Shaping a minibinder against the peptidase S59 domain of NUP145

The starting design is a 64-residue minibinder that lays its third strand alongside a strand of its target, the peptidase S59 domain of nucleoporin NUP145 from Chaetomium thermophilum. All structures here are modeled, so every effect on binding is a prediction rather than a measurement.

Starting design: LDYTVVAARGEGDAMAAYSTRGGSHIHLEYATDDDDFRDPESFERWVARATERFVARVRERERQ

Target: PGAYWMSPTADDIRAMNRMQRQRVVGFTVGRENVGSVQFKVPVDLSNINLDDLFGTIVILEPRSATVYPNAAKKPPMGKGLNVPALISLEHSWPRGGPTIKGRRLERHIERLKSIPDTTFESYDPETGVWAFSVEHF

Modelled complex:
Amino acid sequence: PGAYWMSPTADDIRAMNRMQRQRVVGFTVGRENVGSVQFKVPVDLSNINLDDLFGTIVILEPRSATVYPNAAKKPPMGKGLNVPALISLEHSWPRGGPTIKGRRLERHIERLKSIPDTTFESYDPETGVWAFSVEHF
Amino acid sequence: LDYTVVAARGEGDAMAAYSTRGGSHIHLEYATDDDDFRDPESFERWVARATERFVARVRERERQ
Repeated sequence: PGAYWMSPTADDIRAMNRMQRQRVVGFTVGRENVGSVQFKVPVDLSNINLDDLFGTIVILEPRSATVYPNAAKKPPMGKGLNVPALISLEHSWPRGGPTIKGRRLERHIERLKSIPDTTFESYDPETGVWAFSVEHF
Repeated sequence: LDYTVVAARGEGDAMAAYSTRGGSHIHLEYATDDDDFRDPESFERWVARATERFVARVRERERQ
């Protein structure tokens, strides 16, 4: 896995005033060659230590996404980063990778669509990018 | 630990997808080339091991 990143960048966020940091639009945390979590509503980052975000609050590993691994520290729905989000996970192929076609591909998509509490958005068989939405964490 | 699993086999592969209640942990497990799933008991054993790995991963992450 590669390096984590965020958008807006940490430098961009540090340049914001307090009011701007309380409503950051399009906040996304990603990891090179793994995937990303895009928060679908403005988020309040004013009380979050950006240096403690990667690999602690948002964990991205191959074919795995976790936000708020510690349930005792998870804010109520609608607060912090516990908001609707679009999650993309790269290389989410079944055995055979990008060569999977036909009935095997259809079954893979059916399996992805069946995961409770997620809303399937897309699956790109060439890259294995599986995109789905959650309403909260 | 409260989670759901969707597991299926077919055509020389198997997949298990996991999500915890609330959606904090999402994880996919895939069979390797060495796995054989023609036998229902072999598939159940694979699912059990994948589930053990998922639970261990969740517990490790929760300790952070």

Binder residues S24, I26 and L28 pair backbone to backbone with target V67, A65 and R63. The binder's first two strands cover the target from R111 to P116, and its helix offers R61 to target E61. Binder D13 forms salt bridges with target R104 and R111, and binder D33 forms one with target R95. Each step below modifies the running best and is compared with it.

What happens with the loop changes G22→N and T32→D?

Prediction: The pair is computed to be neutral and is not kept. Binder G22 makes backbone hydrogen bonds with target H136 and F137, whereas N22 bonds to target K74, perhaps an even exchange. Position 32 holds target R95 through its backbone both before and after, and the added charge produces no salt bridge.

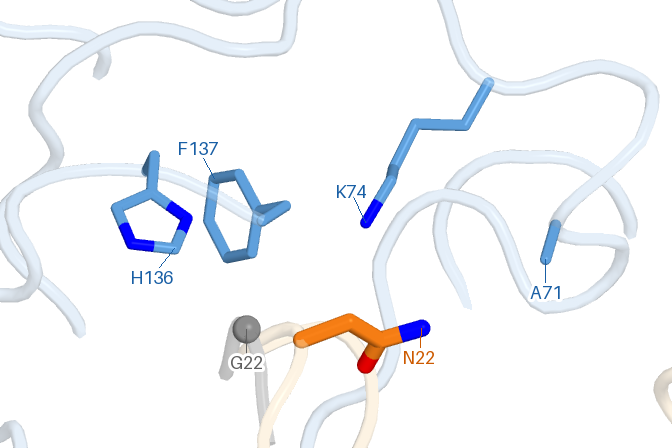
G22→N near target A71, K74, H136 and F137, with the old side chain in gray, the new one in orange and target residues in blue. Throughout, dashed lines are the polar contacts of just the one model drawn; the description keeps to bonds found in a majority of the models.

How does Q64→L, at the binder's C-terminus, fare?

Prediction: It is about level by the score, so Q64 stays. The glutamine only grazes target G55, while leucine rests against target T56 and P69 and adds a backbone hydrogen bond to K73. Backbone bonds from binder G22 to target F137 and from binder I26 to target S64 disappear, which may cancel the gain.

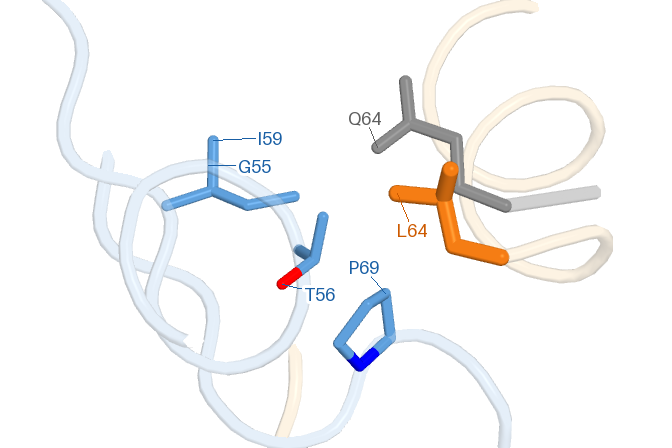
Q64→L with target G55, T56, I59 and P69.

What follows from T4→A in the first strand together with T32→S in a loop?

Prediction: The computed effect is negligible, and the starting design stands. Alanine lies against target P116 as threonine does, and serine preserves the backbone bond to target R95. Neither contact appears to need the full threonine side chain.

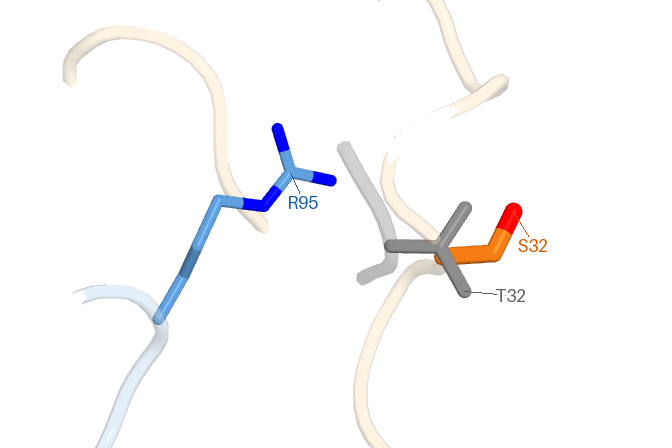
T32→S beside target R95.

What does R9→Q do in the first strand?

Prediction: The change is neutral by the score and is dropped. Binder R9 is at the fringe of target R111, and glutamine has no lasting contact with the target. Removing a positive charge near an arginine might be expected to help, but this one seems too peripheral to matter.

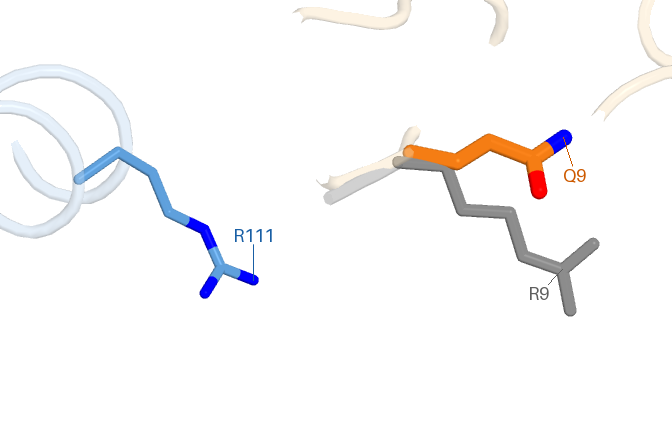
R9→Q beside target R111.

How does the design respond to L28→E in the third strand and A31→Y in the following loop?

Prediction: It comes out roughly even, and neither change is adopted. Binder L28 pairs with the backbone of target R63 and leans on W130, and glutamate trades both contacts for a salt bridge to R63. Binder Y31 lies along target R95 and hydrogen-bonds to its backbone, where alanine hardly reaches. The binder also shifts, taking its A8 off target R111 and its A17 off target I115, so gains and losses may balance.

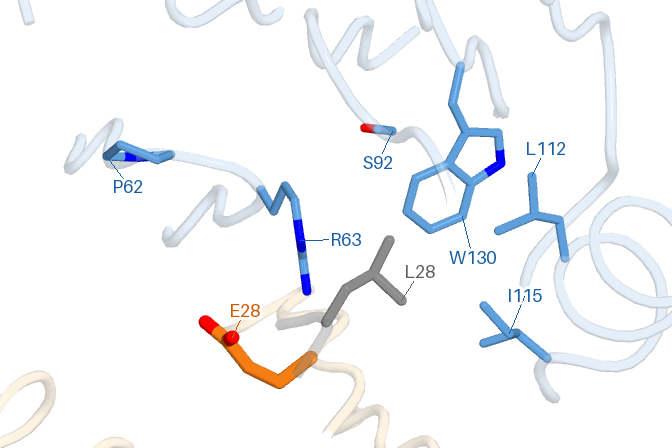
L28→E among target P62, R63, S92, L112, I115 and W130.

What comes of the loop changes G23→K and D33→Y?

Prediction: Neither superior nor inferior by the score, this pair is set aside. Lysine reaches target D117 and V134, where glycine only skims H136 and F137. Tyrosine replaces the salt bridge to target R95 with packing on that arginine and a hydrogen bond to the backbone of target G96. Binder I26 meanwhile loses contact with target S64 and W130, possibly offsetting the added surface.

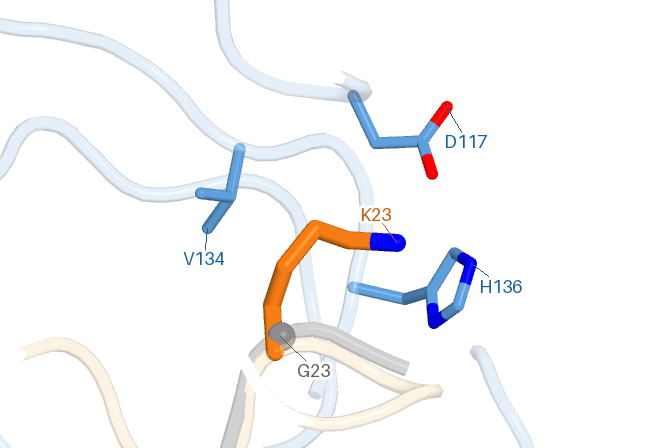
G23→K with target D117, V134 and H136.

What is the effect of S19→I in the second strand, combined with T32→S?

Prediction: The pair is computed to be favorable, and both changes enter the running best. Binder S19 brushes target I115 and P116, and isoleucine sits just as lightly by P116, D117 and T118. Binder S32 retains the backbone bond to target R95. These contacts do not explain the gain. The earlier neutral result for T32→S with T4→A hints that isoleucine matters, but no variant isolates it.

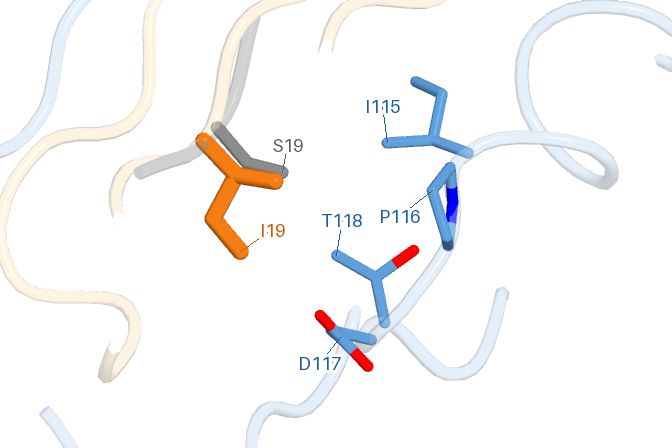
S19→I near target I115, P116, D117 and T118.

Where do F37→V and D39→S, in the loop before the helix, leave the design?

Prediction: It is superior by the score, and both changes are carried forward. Binder F37 rests on target R95, a contact that valine gives up, and position 39 has no consistent target partner in either form. The interface offers no clear reason for the improvement. An effect on the loop's own shape is possible, and the credit cannot be divided.

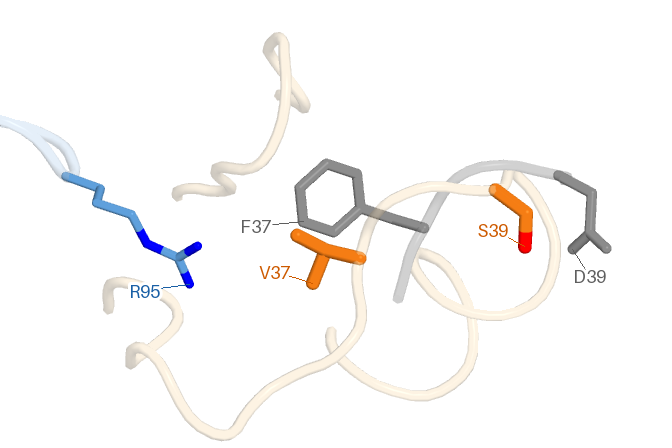
F37→V and D39→S with target R95.

What about V6→L in the first strand?

Prediction: This is probably unfavorable, so valine stays. In the running best, binder V6 contacts target I115, and the longer leucine touches S114 as well. Binder D13 gains a salt bridge to target R111 while binder D33 loses its bridge to target R95. This mixed picture does not clearly account for the likely decline.

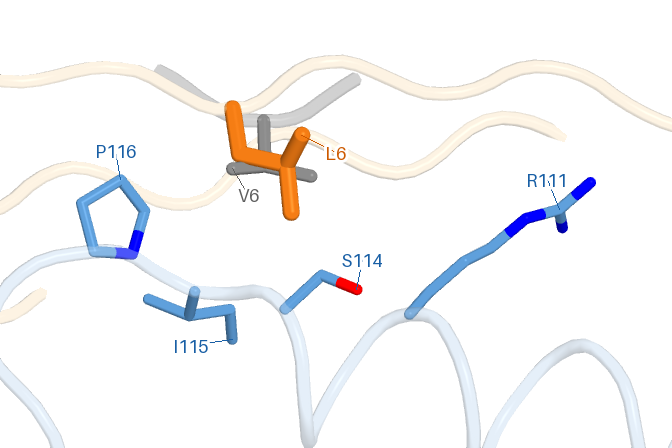
V6→L near target R111, S114, I115 and P116.

How does Y30→P in the third strand turn out?

Prediction: Proline is superior by the score and joins the running best. Binder Y30 contacts target R63, S92, W93, P94 and H108, with hydrogen bonds to the backbones of S92 and W93. Proline keeps only the R63 contact, but binder M15 now settles against target P94 and H108, and binder D13 bridges to target R111. Removing the bulky ring may let the second strand sit better, and proline's restricted backbone may also steady the end of the third.

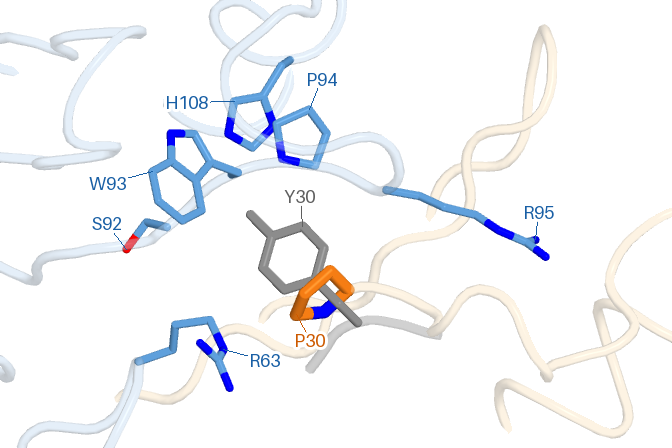
Y30→P among target R63, S92, W93, P94, R95 and H108.

What does L28→I do in the same strand?

Prediction: The change is computed to be unfavorable, and leucine is retained. Binder L28 now nestles against target S92, L112 and W130. Isoleucine keeps the backbone pairing with target R63 but, of those three, touches only W130. The binder shifts, its M15 leaving target P94 and H108 and its A17 leaving target I115. Branching next to the backbone may fit this site poorly. L28→E also shifted the binder, without a net penalty, but that was alongside A31→Y and with Y30 still present.

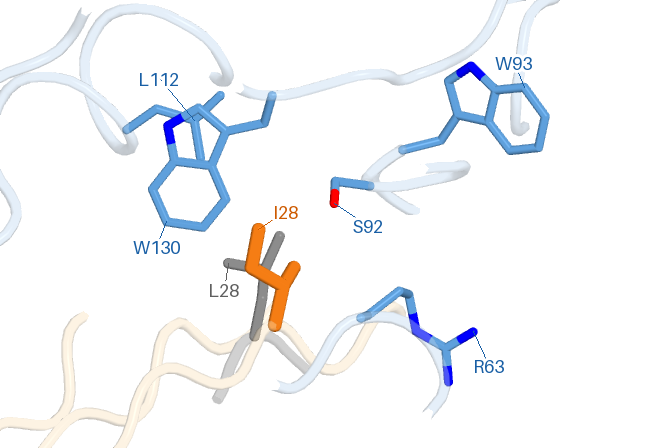
L28→I among target R63, S92, W93, L112 and W130.

What results from E41→A and S42→A, early in the helix?

Prediction: The design is about equal by the score, and the changes are left behind. Neither position engages the target before or after. Alanine generally suits a helix, but any such benefit fails to show here.

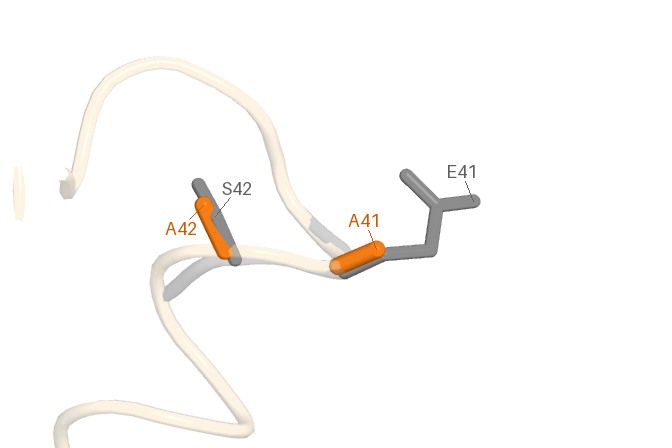
E41→A and S42→A, with no target residue close enough to be drawn.

How do the helix changes P40→D and A50→V compare with the running best?

Prediction: Together they are computed to be neutral and are not taken up. Both sites lie away from the interface, so neither the new charge nor the larger hydrophobic group finds a partner on the target.

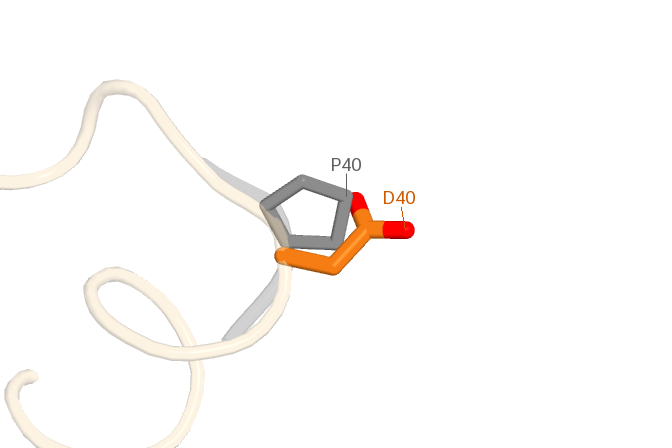
P40→D, with no target residue near enough to appear.

And what does A50→V do alone?

Prediction: It makes no appreciable difference by the score, so A50 remains. Valine, like alanine, stays clear of the target. Read with the previous step, this suggests that P40→D has little effect either.

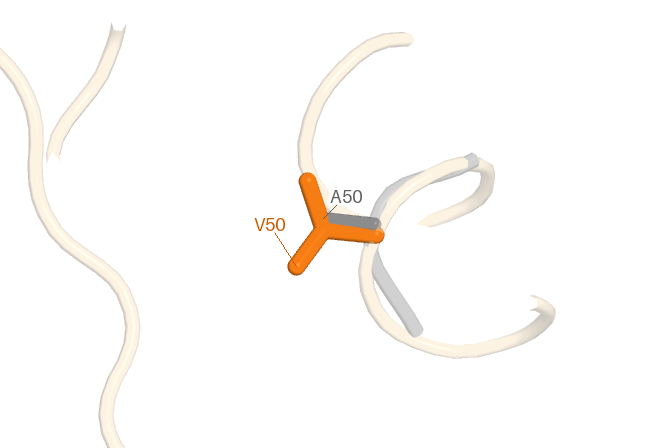
A50→V, with no target residue within drawing range.

What happens when I26→W in the third strand accompanies E62→F in the helix?

Prediction: The result is inferior by the score and is discarded. Binder I26 sits against target F132. Tryptophan keeps that contact and the backbone pairing with target A65 while spreading to T118, V134 and F137. Binder F62 covers target I59, T66 and P69, where glutamate only approaches P69 and N70. Elsewhere, binder T4 leaves target P116, and binder M15 leaves target P94 and H108. The added bulk may disturb the overall fit, though either change could be responsible.

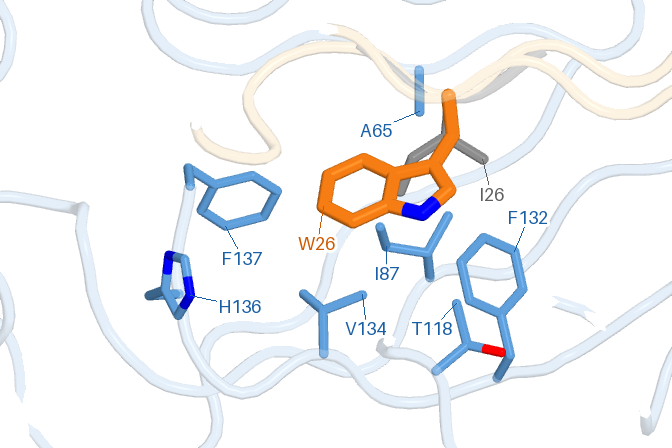
I26→W among target A65, I87, T118, F132, V134, H136 and F137.

What if I26→V is paired with the loop change G23→L?

Prediction: This combination is computed to be unfavorable, and the running best holds. Valine preserves the contacts with target A65 and F132 and adds W130. Leucine presses on target D117, V134 and H136, where glycine makes little contact, and neighboring binder G22 loses its backbone bond to H136. A less flexible loop or a smaller side chain at position 26 could explain the loss, but the two are not separated.

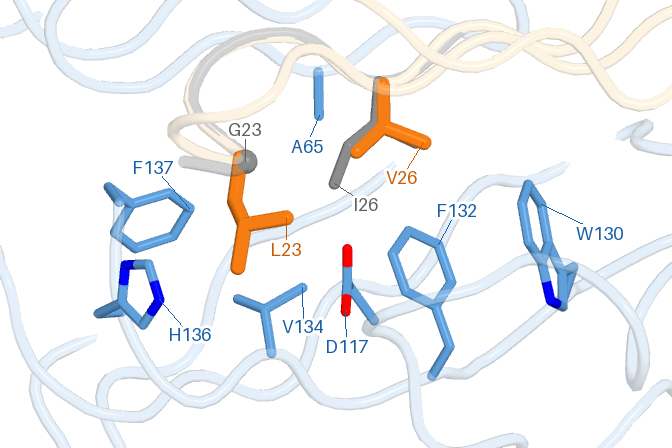
I26→V and G23→L with target A65, D117, W130, F132, V134, H136 and F137.

How does E11→D fare in the loop between the first two strands?

Prediction: It is level by the score, and E11 stays. Glutamate hovers near target R103, R104 and R107, while the shorter aspartate lies against R104. Both keep a negative charge by this basic patch, which may be why they are interchangeable.

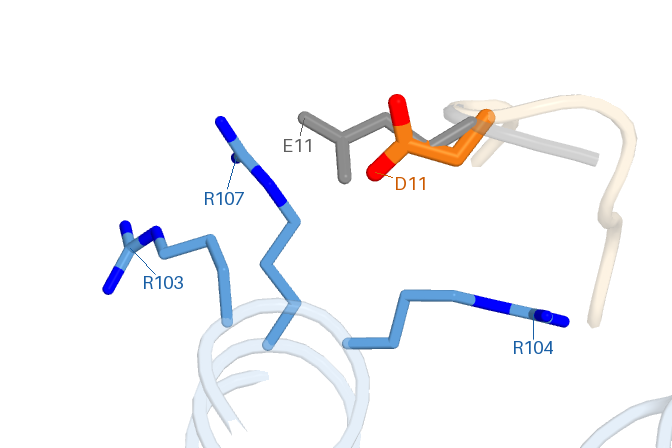
E11→D near target R103, R104 and R107.

The overall best design carries S19→I, Y30→P, T32→S, F37→V and D39→S. It is far superior to the start by the score, and its interface is predicted with confidence.

Final design: LDYTVVAARGEGDAMAAYITRGGSHIHLEPASDDDDVRSPESFERWVARATERFVARVRERERQ

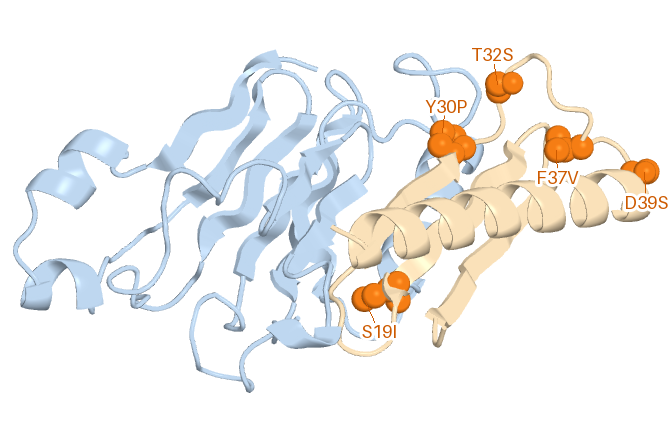
The whole final complex, with the target in pale blue, the binder in pale orange and the side chains that differ from the start as orange spheres.

For this target, the predictions favor a binder whose S24, I26 and L28 pair with the backbone of target V67, A65 and R63. Medium-sized hydrophobic side chains suit this core, with isoleucine at 26 against target F132 and leucine at 28 against target S92, L112 and W130. Proline is preferred to tyrosine at binder position 30, with binder M15 covering target P94 and H108. Around the core, the small binder residues T4, A8 and A17 meet target P116, R111 and I115. Polar contacts complete the modeled interface: acidic binder D13 faces target R104 and R111, basic binder R61 faces target E61, binder H25 bonds to target T66, and the backbones of binder S32 and D35 hold target R95.

The predictions also favor I19 with S32 and V37 with S39 in the binder, for reasons the contacts leave open. They argue against L28→I, against I26→W with E62→F, against I26→V with G23→L, and probably against V6→L. Changing helix positions far from the target or adding contacts at the rim brings no computed advantage in these steps, so how well the strands sit appears to matter more than how much any one side chain touches.